# Designing a minibinder for arsenate reductase

The target is arsenate reductase from Actinomycetes.

Target sequence: MEWAPAECTLPTEERPLRTAEFDELFASALRGLERVGPTHLRLILEGGEQAEQTARDLATRETGCCSFFSFTCTPGGEGLALDIEVPAVHVKVLDGLAVRAIEAAPRIAS

Starting binder sequence: PSAAERARMEARAQREAPPAIEYSRVLIKVMRKDPPRAQTPRIRKLRRALIRRTRILLRQIDPSSENARGLRQVLRRLQ

The predicted pose of the binder on its target:
Amino acid sequence: MEWAPAECTLPTEERPLRTAEFDELFASALRGLERVGPTHLRLILEGGEQAEQTARDLATRETGCCSFFSFTCTPGGEGLALDIEVPAVHVKVLDGLAVRAIEAAPRIAS
Amino acid sequence: PSAAERARMEARAQREAPPAIEYSRVLIKVMRKDPPRAQTPRIRKLRRALIRRTRILLRQIDPSSENARGLRQVLRRLQ
Repeated sequence: MEWAPAECTLPTEERPLRTAEFDELFASALRGLERVGPTHLRLILEGGEQAEQTARDLATRETGCCSFFSFTCTPGGEGLALDIEVPAVHVKVLDGLAVRAIEAAPRIAS
Repeated sequence: PSAAERARMEARAQREAPPAIEYSRVLIKVMRKDPPRAQTPRIRKLRRALIRRTRILLRQIDPSSENARGLRQVLRRLQ
């Protein structure tokens, strides 16, 4: 009978810090966002060694405490693609993350 | 910038201030409770980012607003 919150081991009082780390990544580097499907969100980040390292580190730490996330970082000529996937039962978590990315990023489009 | 553009910038900043204040308050609490952790590269980077964000927001919002007071309070503690 347990669901998504029981699968995350991050202490409740520190959740705002993880949120702040994602918000900073989005604010500093997010260039585009695509909902590929209900369970698949793709973020396009500004490339560069610092942004790639930050994204990989954050993805690794998030997967370690919330194992239902699958992050894939793919460098390319136009930047870094960060693909985020979740099981269908956690689509609402992905919805929330997509909203935060839009809210935290520099204006992408109005 | 036009008056309309300044108003839009302030409205956006007023929406963004409460999360920034919340994140800063939690970080301040963590740094006080765990001084060695406060000196780690990850926490130092987050502290600097929140300082930068708070300063940007303060330039964009009414200095007499409740959010401006909250931002000034956390900025003093972060610096």

All structures and binding effects described here are computed predictions, not experimental measurements.

## E22D

Is predicted binding to the target worse or better with E22D? Worse. Glu22, in the binder's first helix, only grazes the target's Pro16. Aspartate keeps the charge on a shorter side chain, yet the variant cannot be placed reliably on the target. So light a contact does not explain the loss. The starting design remains the running best.

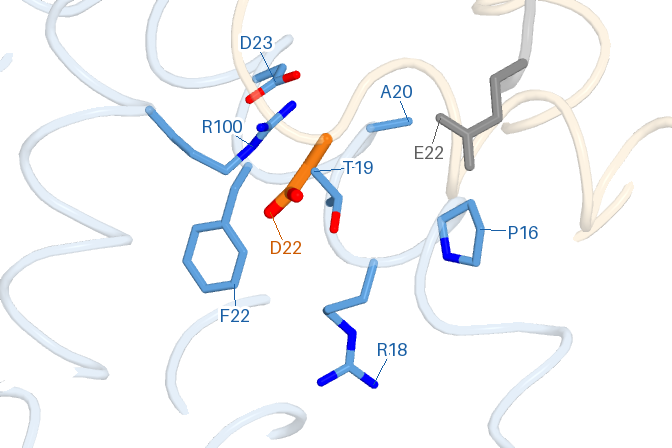
E22D overlaid on the earlier pose, with the old side chain gray, the new one orange, and target residues including Pro16, Thr19 and Asp23 blue. The close-ups each come from a single predicted structure, whose polar contacts are dashed; the discussion ignores those that don't recur across predictions.

## R42N

Does R42N damage binding to the target? It does; predicted binding suffers. Arg42, in the binder's third helix, lies against the target's Glu21 and Arg61 and forms a salt bridge with Glu21. With asparagine, no dependable binding mode emerges. A short, neutral side chain probably gives up more at Glu21 than it gains by easing repulsion from Arg61.

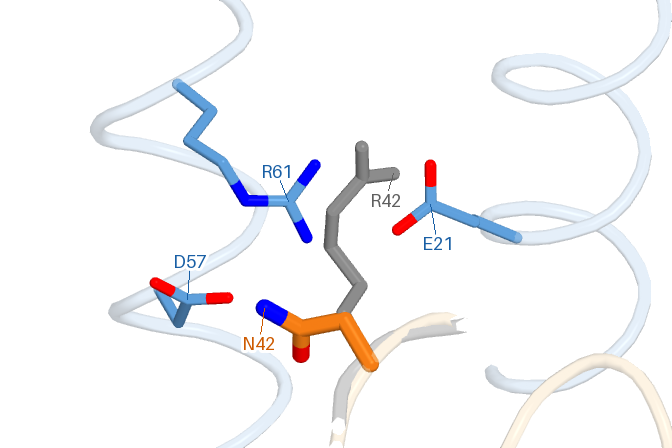
R42N overlaid on the earlier pose, with target Glu21, Asp57 and Arg61.

## Y23W

Should we expect Y23W to leave binding intact, or change it? Change it, for the worse. Tyr23, in the binder's first helix, rests on the target's Pro16, Thr19 and Ala20 and hydrogen-bonds to its Asp23 and Arg100. The tryptophan variant has no trustworthy placement. Its larger ring may fit poorly here, and it lacks tyrosine's hydroxyl.

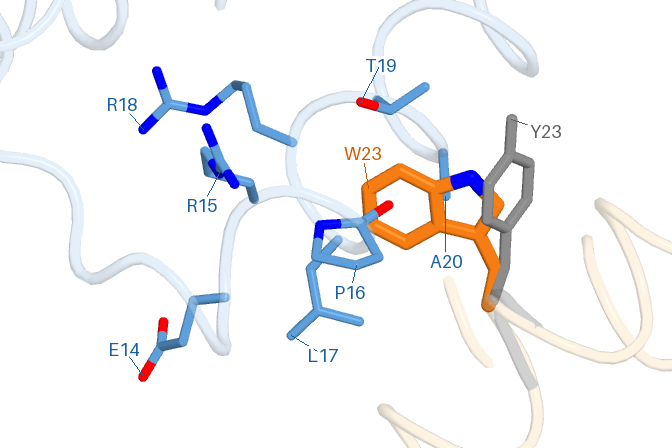
Y23W overlaid on the earlier pose, beside the target stretch from Glu14 to Ala20.

## R42D

Is modelled binding worse or better with R42D? Worse. The binder's Arg42 pairs with the target's Glu21, and the replacement reverses its charge. Aspartate could in principle attract the target's Arg61, but the variant finds no convincing bound arrangement. Loss of the salt bridge, perhaps with added repulsion from Glu21, is the likely cause.

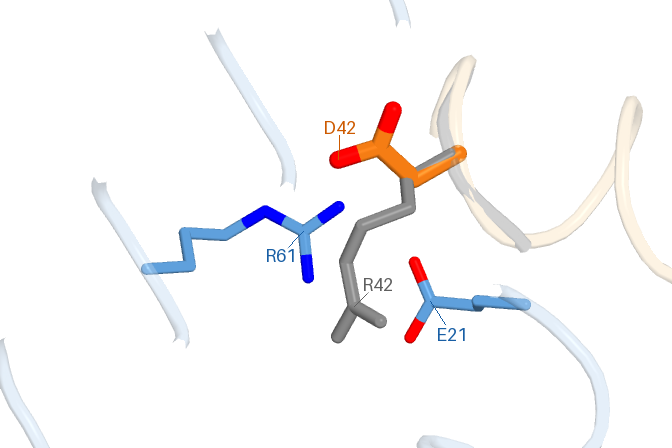
R42D overlaid on the earlier pose, with target Glu21 and Arg61.

## L27V/R42H

Does L27V/R42H harm binding to the target? It does; computed binding weakens. In the running best, the binder's first-helix Leu27 meets the target's Leu17, while Arg42 bridges to the target's Glu21. Valine shortens the hydrophobic side chain, and histidine is shorter than arginine and mostly uncharged. The variant's placement is uncertain, and the loss cannot be assigned to either replacement alone.

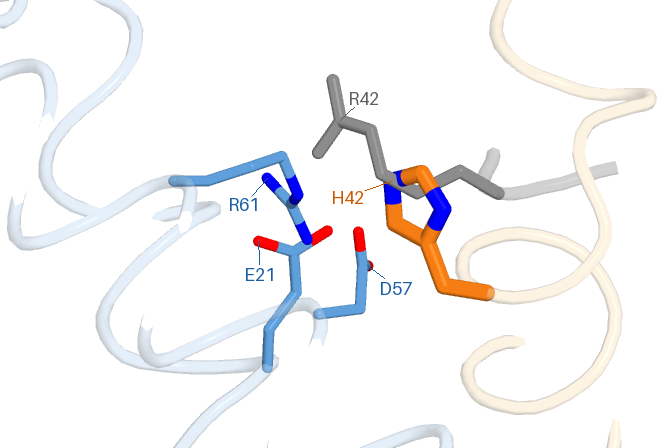
The R42H replacement, with target Glu21, Asp57 and Arg61.

## E22V/L46T

Should we expect E22V/L46T to preserve binding, or alter it? Alter it, for the worse. The binder's Glu22 only brushes the target's Pro16, but its third-helix Leu46 nestles against the target's Leu17, Ala20 and Glu21. A smaller, more polar threonine could weaken that packing. With both positions changed and no reliable model of the complex, the cause stays open.

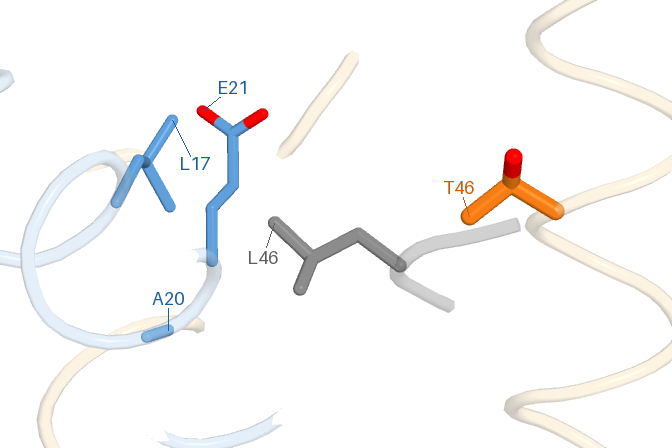
L46T overlaid on the earlier pose, with target Leu17, Ala20 and Glu21.

## L46A

Is predicted binding worse or better with L46A? Worse. Here the binder's Leu46 changes alone, and the variant has no well-defined position on the target. Alanine suits a helix, so the likelier problem is that its methyl group cannot fill the space beside the target's Leu17, Ala20 and Glu21. The starting design is still the running best.

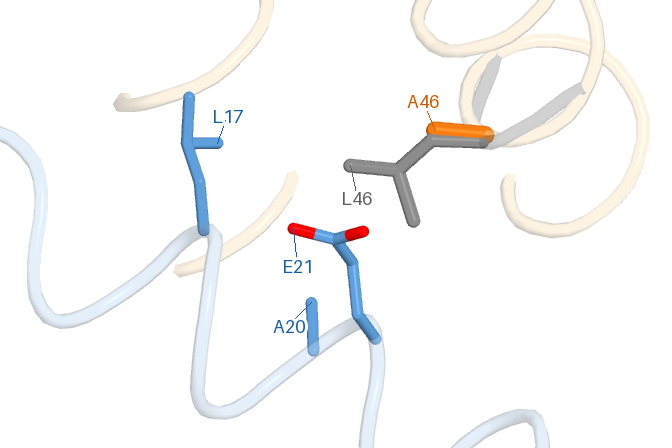
L46A overlaid on the earlier pose, with target Leu17, Ala20 and Glu21.

## Y23Q

Does Y23Q damage binding to the target? It doesn't; predicted binding improves. The binder's Gln23 keeps tyrosine's contacts with the target's Pro16 and Ala20 and its hydrogen bond to the target's Asp23. It lets go of target Thr19 and Arg100, and the binder shifts. Since tryptophan fares worse, a slimmer, flexible polar side chain seems to suit this spot better than a ring. Y23Q is carried forward in the running best.

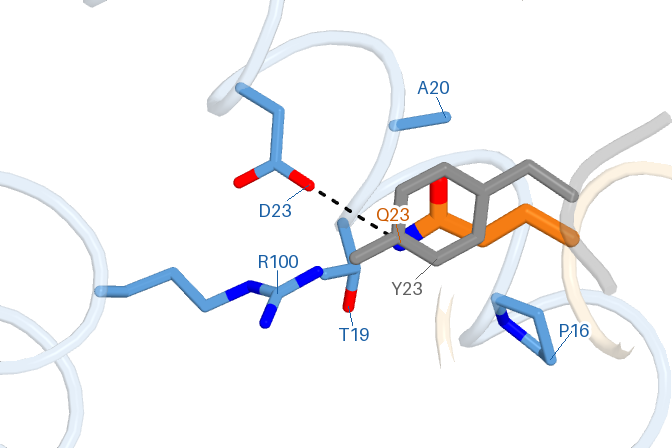
Y23Q, with target Pro16, Thr19, Ala20, Asp23 and Arg100.

## V26A

Should we expect V26A to leave binding intact, or change it? Change it, greatly for the better. Ala26, in the binder's first helix, touches the target's Pro16 and Leu17, as valine does. The binder moves again, however: its Arg15 gains a salt bridge with the target's Glu103, and its Gln23 now reaches the target's Thr19.

Removing valine's branches may let the helix settle more snugly, and alanine also favors helical structure. A replacement can thus keep its own partners while changing contacts farther away. V26A joins Y23Q in the running best.

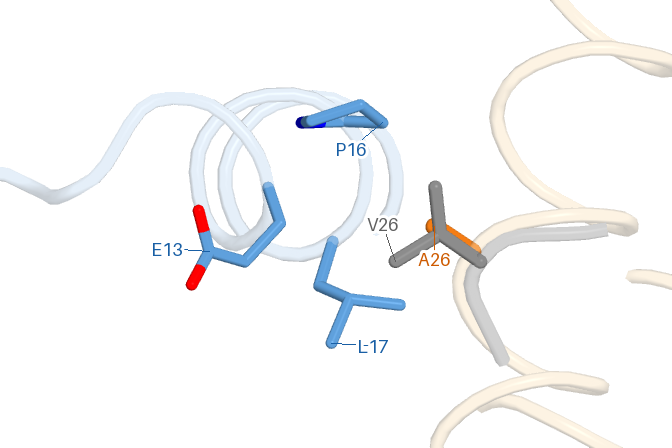
V26A, with target Glu13, Pro16 and Leu17.

## E16M/R77Q

Is computed binding worse or better with E16M/R77Q? Better. Glu16, in the binder's first helix, sits near another negative charge, the target's Glu103. Methionine removes that pairing and lies against the target's Glu103 and Ala104. Position 77, in the binder's fourth helix, makes no lasting target contact as arginine or glutamine. The contacts suggest that E16M matters more, but neither replacement is tested alone. Both enter the running best.

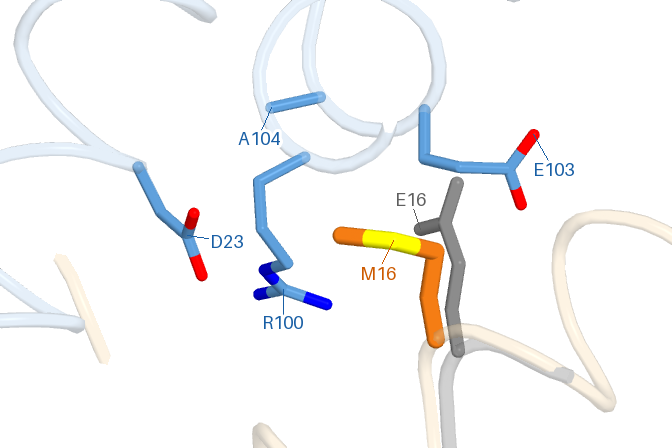
E16M, with target Asp23, Arg100, Glu103 and Ala104.

## R42W

Does R42W harm binding to the target? It does; predicted binding suffers badly. In the running best, the binder's Arg42 forms salt bridges with the target's Glu21 and Asp57. Tryptophan hydrogen-bonds to Glu21 and leans on target Glu21, Glu24 and Thr54, but cannot pair charges. The binder's Arg53 also loses its packing against the target's Asp23. As with the other replacements at 42, a long, positive side chain appears hard to substitute on this largely acidic patch.

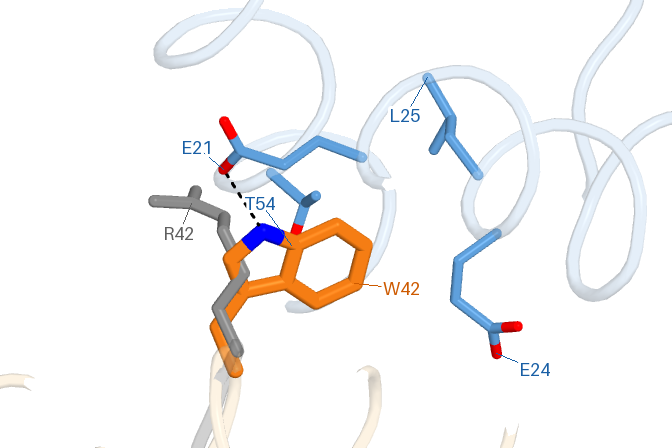
R42W, with the old binder overlaid on the new pose beside target Glu21, Glu24, Leu25 and Thr54.

## A20P

Should we expect A20P to preserve binding, or alter it? Alter it, much for the worse. The binder's position 20 has no persistent target contact with either side chain. Even so, binder Gln23 loses touch with target Thr19, and binder Arg42 loses its salt bridge to target Asp57. Proline lacks the backbone NH that helical hydrogen bonding needs, so it probably distorts the first helix and unsettles the interface indirectly.

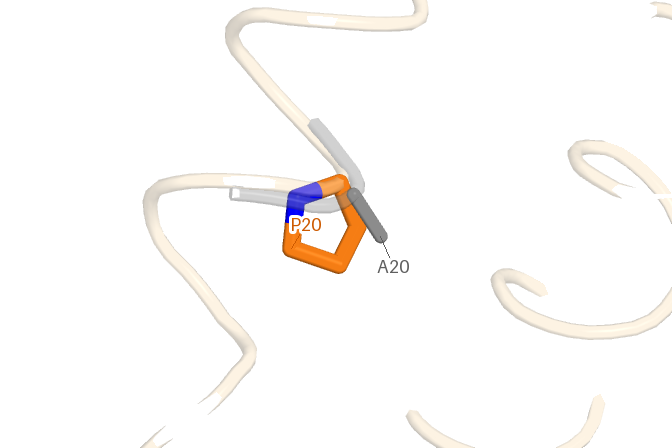
A20P, with no target residue near enough to be drawn.

## K29S

Is predicted binding worse or better with K29S? Neither; it is about the same. Lys29, in the binder's first helix, forms a salt bridge with the target's Glu13, whereas serine makes no stable contact. Binder Met16 also slips away from target Ala104. The bridge may add little because water competes for both charges. The running best keeps lysine.

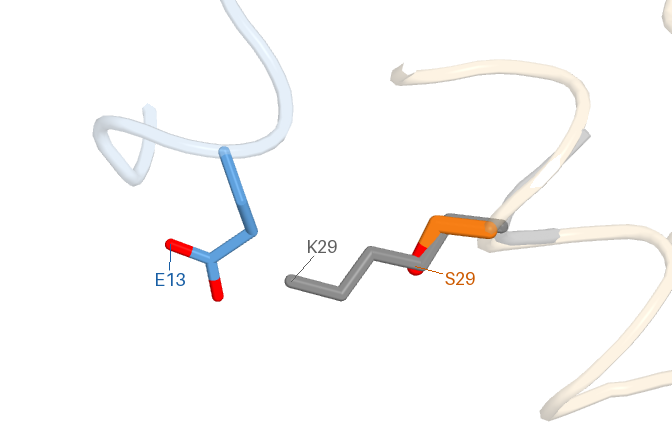
K29S, with target Glu13.

## K29R

Does K29R damage binding to the target? It doesn't; modelled binding is essentially stable. Arginine keeps the positive charge at binder position 29 but only skims the target's Glu13, and binder Met16 again parts from target Ala104. This supports the view that neither the lysine's bridge nor the Ala104 contact is essential. The replacement is not kept.

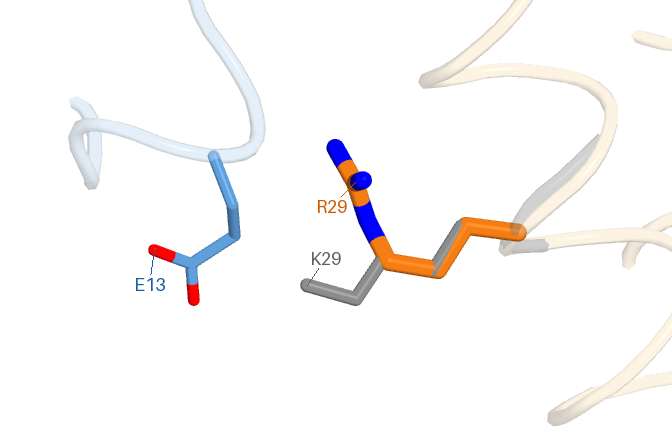
K29R, with target Glu13.

## K29S/T40S

Should we expect K29S/T40S to leave binding intact, or change it? Leave it roughly intact. Serine at binder position 29 again gives up the salt bridge to the target's Glu13. Position 40, in a binder loop, has no sustained contact with the target as threonine or serine. Both sites appear tolerant of a small polar residue, and the running best is unchanged.

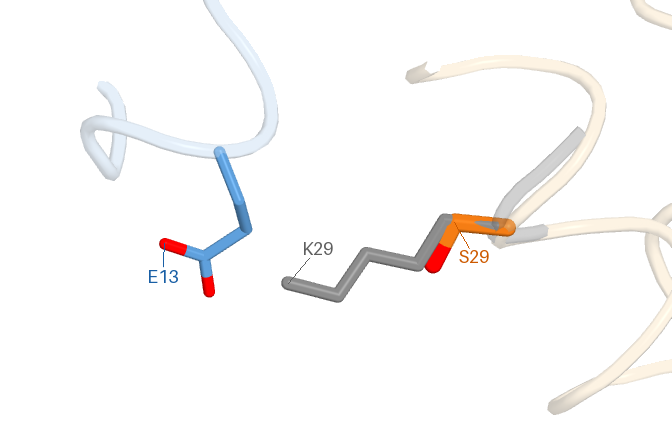
The K29S replacement in K29S/T40S, with target Glu13.

## I21L

Is computed binding worse or better with I21L? Neither; it hardly moves. Position 21, in the binder's first helix, does not consistently engage the target with either residue, and leucine preserves isoleucine's size and hydrophobicity. The contact between binder Met16 and target Ala104 drops out, again at no evident cost. The running best keeps isoleucine.

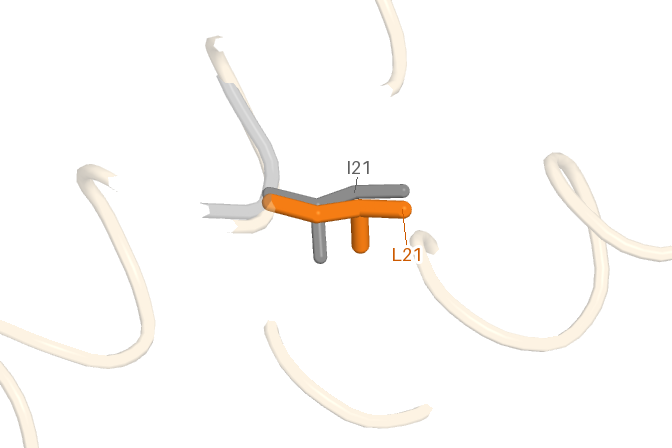
I21L, with no target residue near enough to be drawn.

## The design with E16M/Y23Q/V26A/R77Q

The best design overall carries E16M/Y23Q/V26A/R77Q. It is predicted to bind far better than the starting design, and its interface is modelled with confidence.

Final binder sequence: PSAAERARMEARAQRMAPPAIEQSRALIKVMRKDPPRAQTPRIRKLRRALIRRTRILLRQIDPSSENARGLRQVLRQLQ

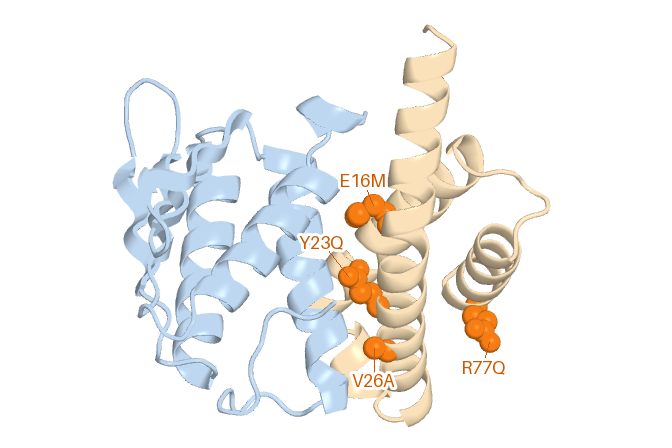
The whole final complex, with the target pale blue, the binder pale orange, and the side chains that differ from the start as orange spheres.

## What this target wants from a binder

The predictions favor a binder whose first and third helices fit closely around the target's Pro16, Leu17 and Ala20. On the binder, that means a small residue at 26, a full-sized hydrophobic one such as leucine at 46, and a slim polar one at 23 that can hydrogen-bond to the target's Asp23. Binder Leu27 adds packing against target Leu17, though its contribution is not isolated.

Around this center, the favored design meets the target's acids with positive side chains. Binder Arg42, paired with target Glu21 and Asp57, has the strongest support. Binder Arg15, Arg37, Arg52 and Arg53 also form modelled salt bridges, but are never varied. Beside the target's Glu103, a neutral, hydrophobic residue at binder position 16 appears preferable to an acid, although that evidence comes paired with R77Q.

The predictions argue against a bulky ring at binder position 23, shrinking Leu46, replacing Arg42, shortening Glu22 to aspartate, or putting proline at 20 in the first helix. They tolerate the replacements tried at binder positions 21, 29 and 40, even where a salt bridge is lost.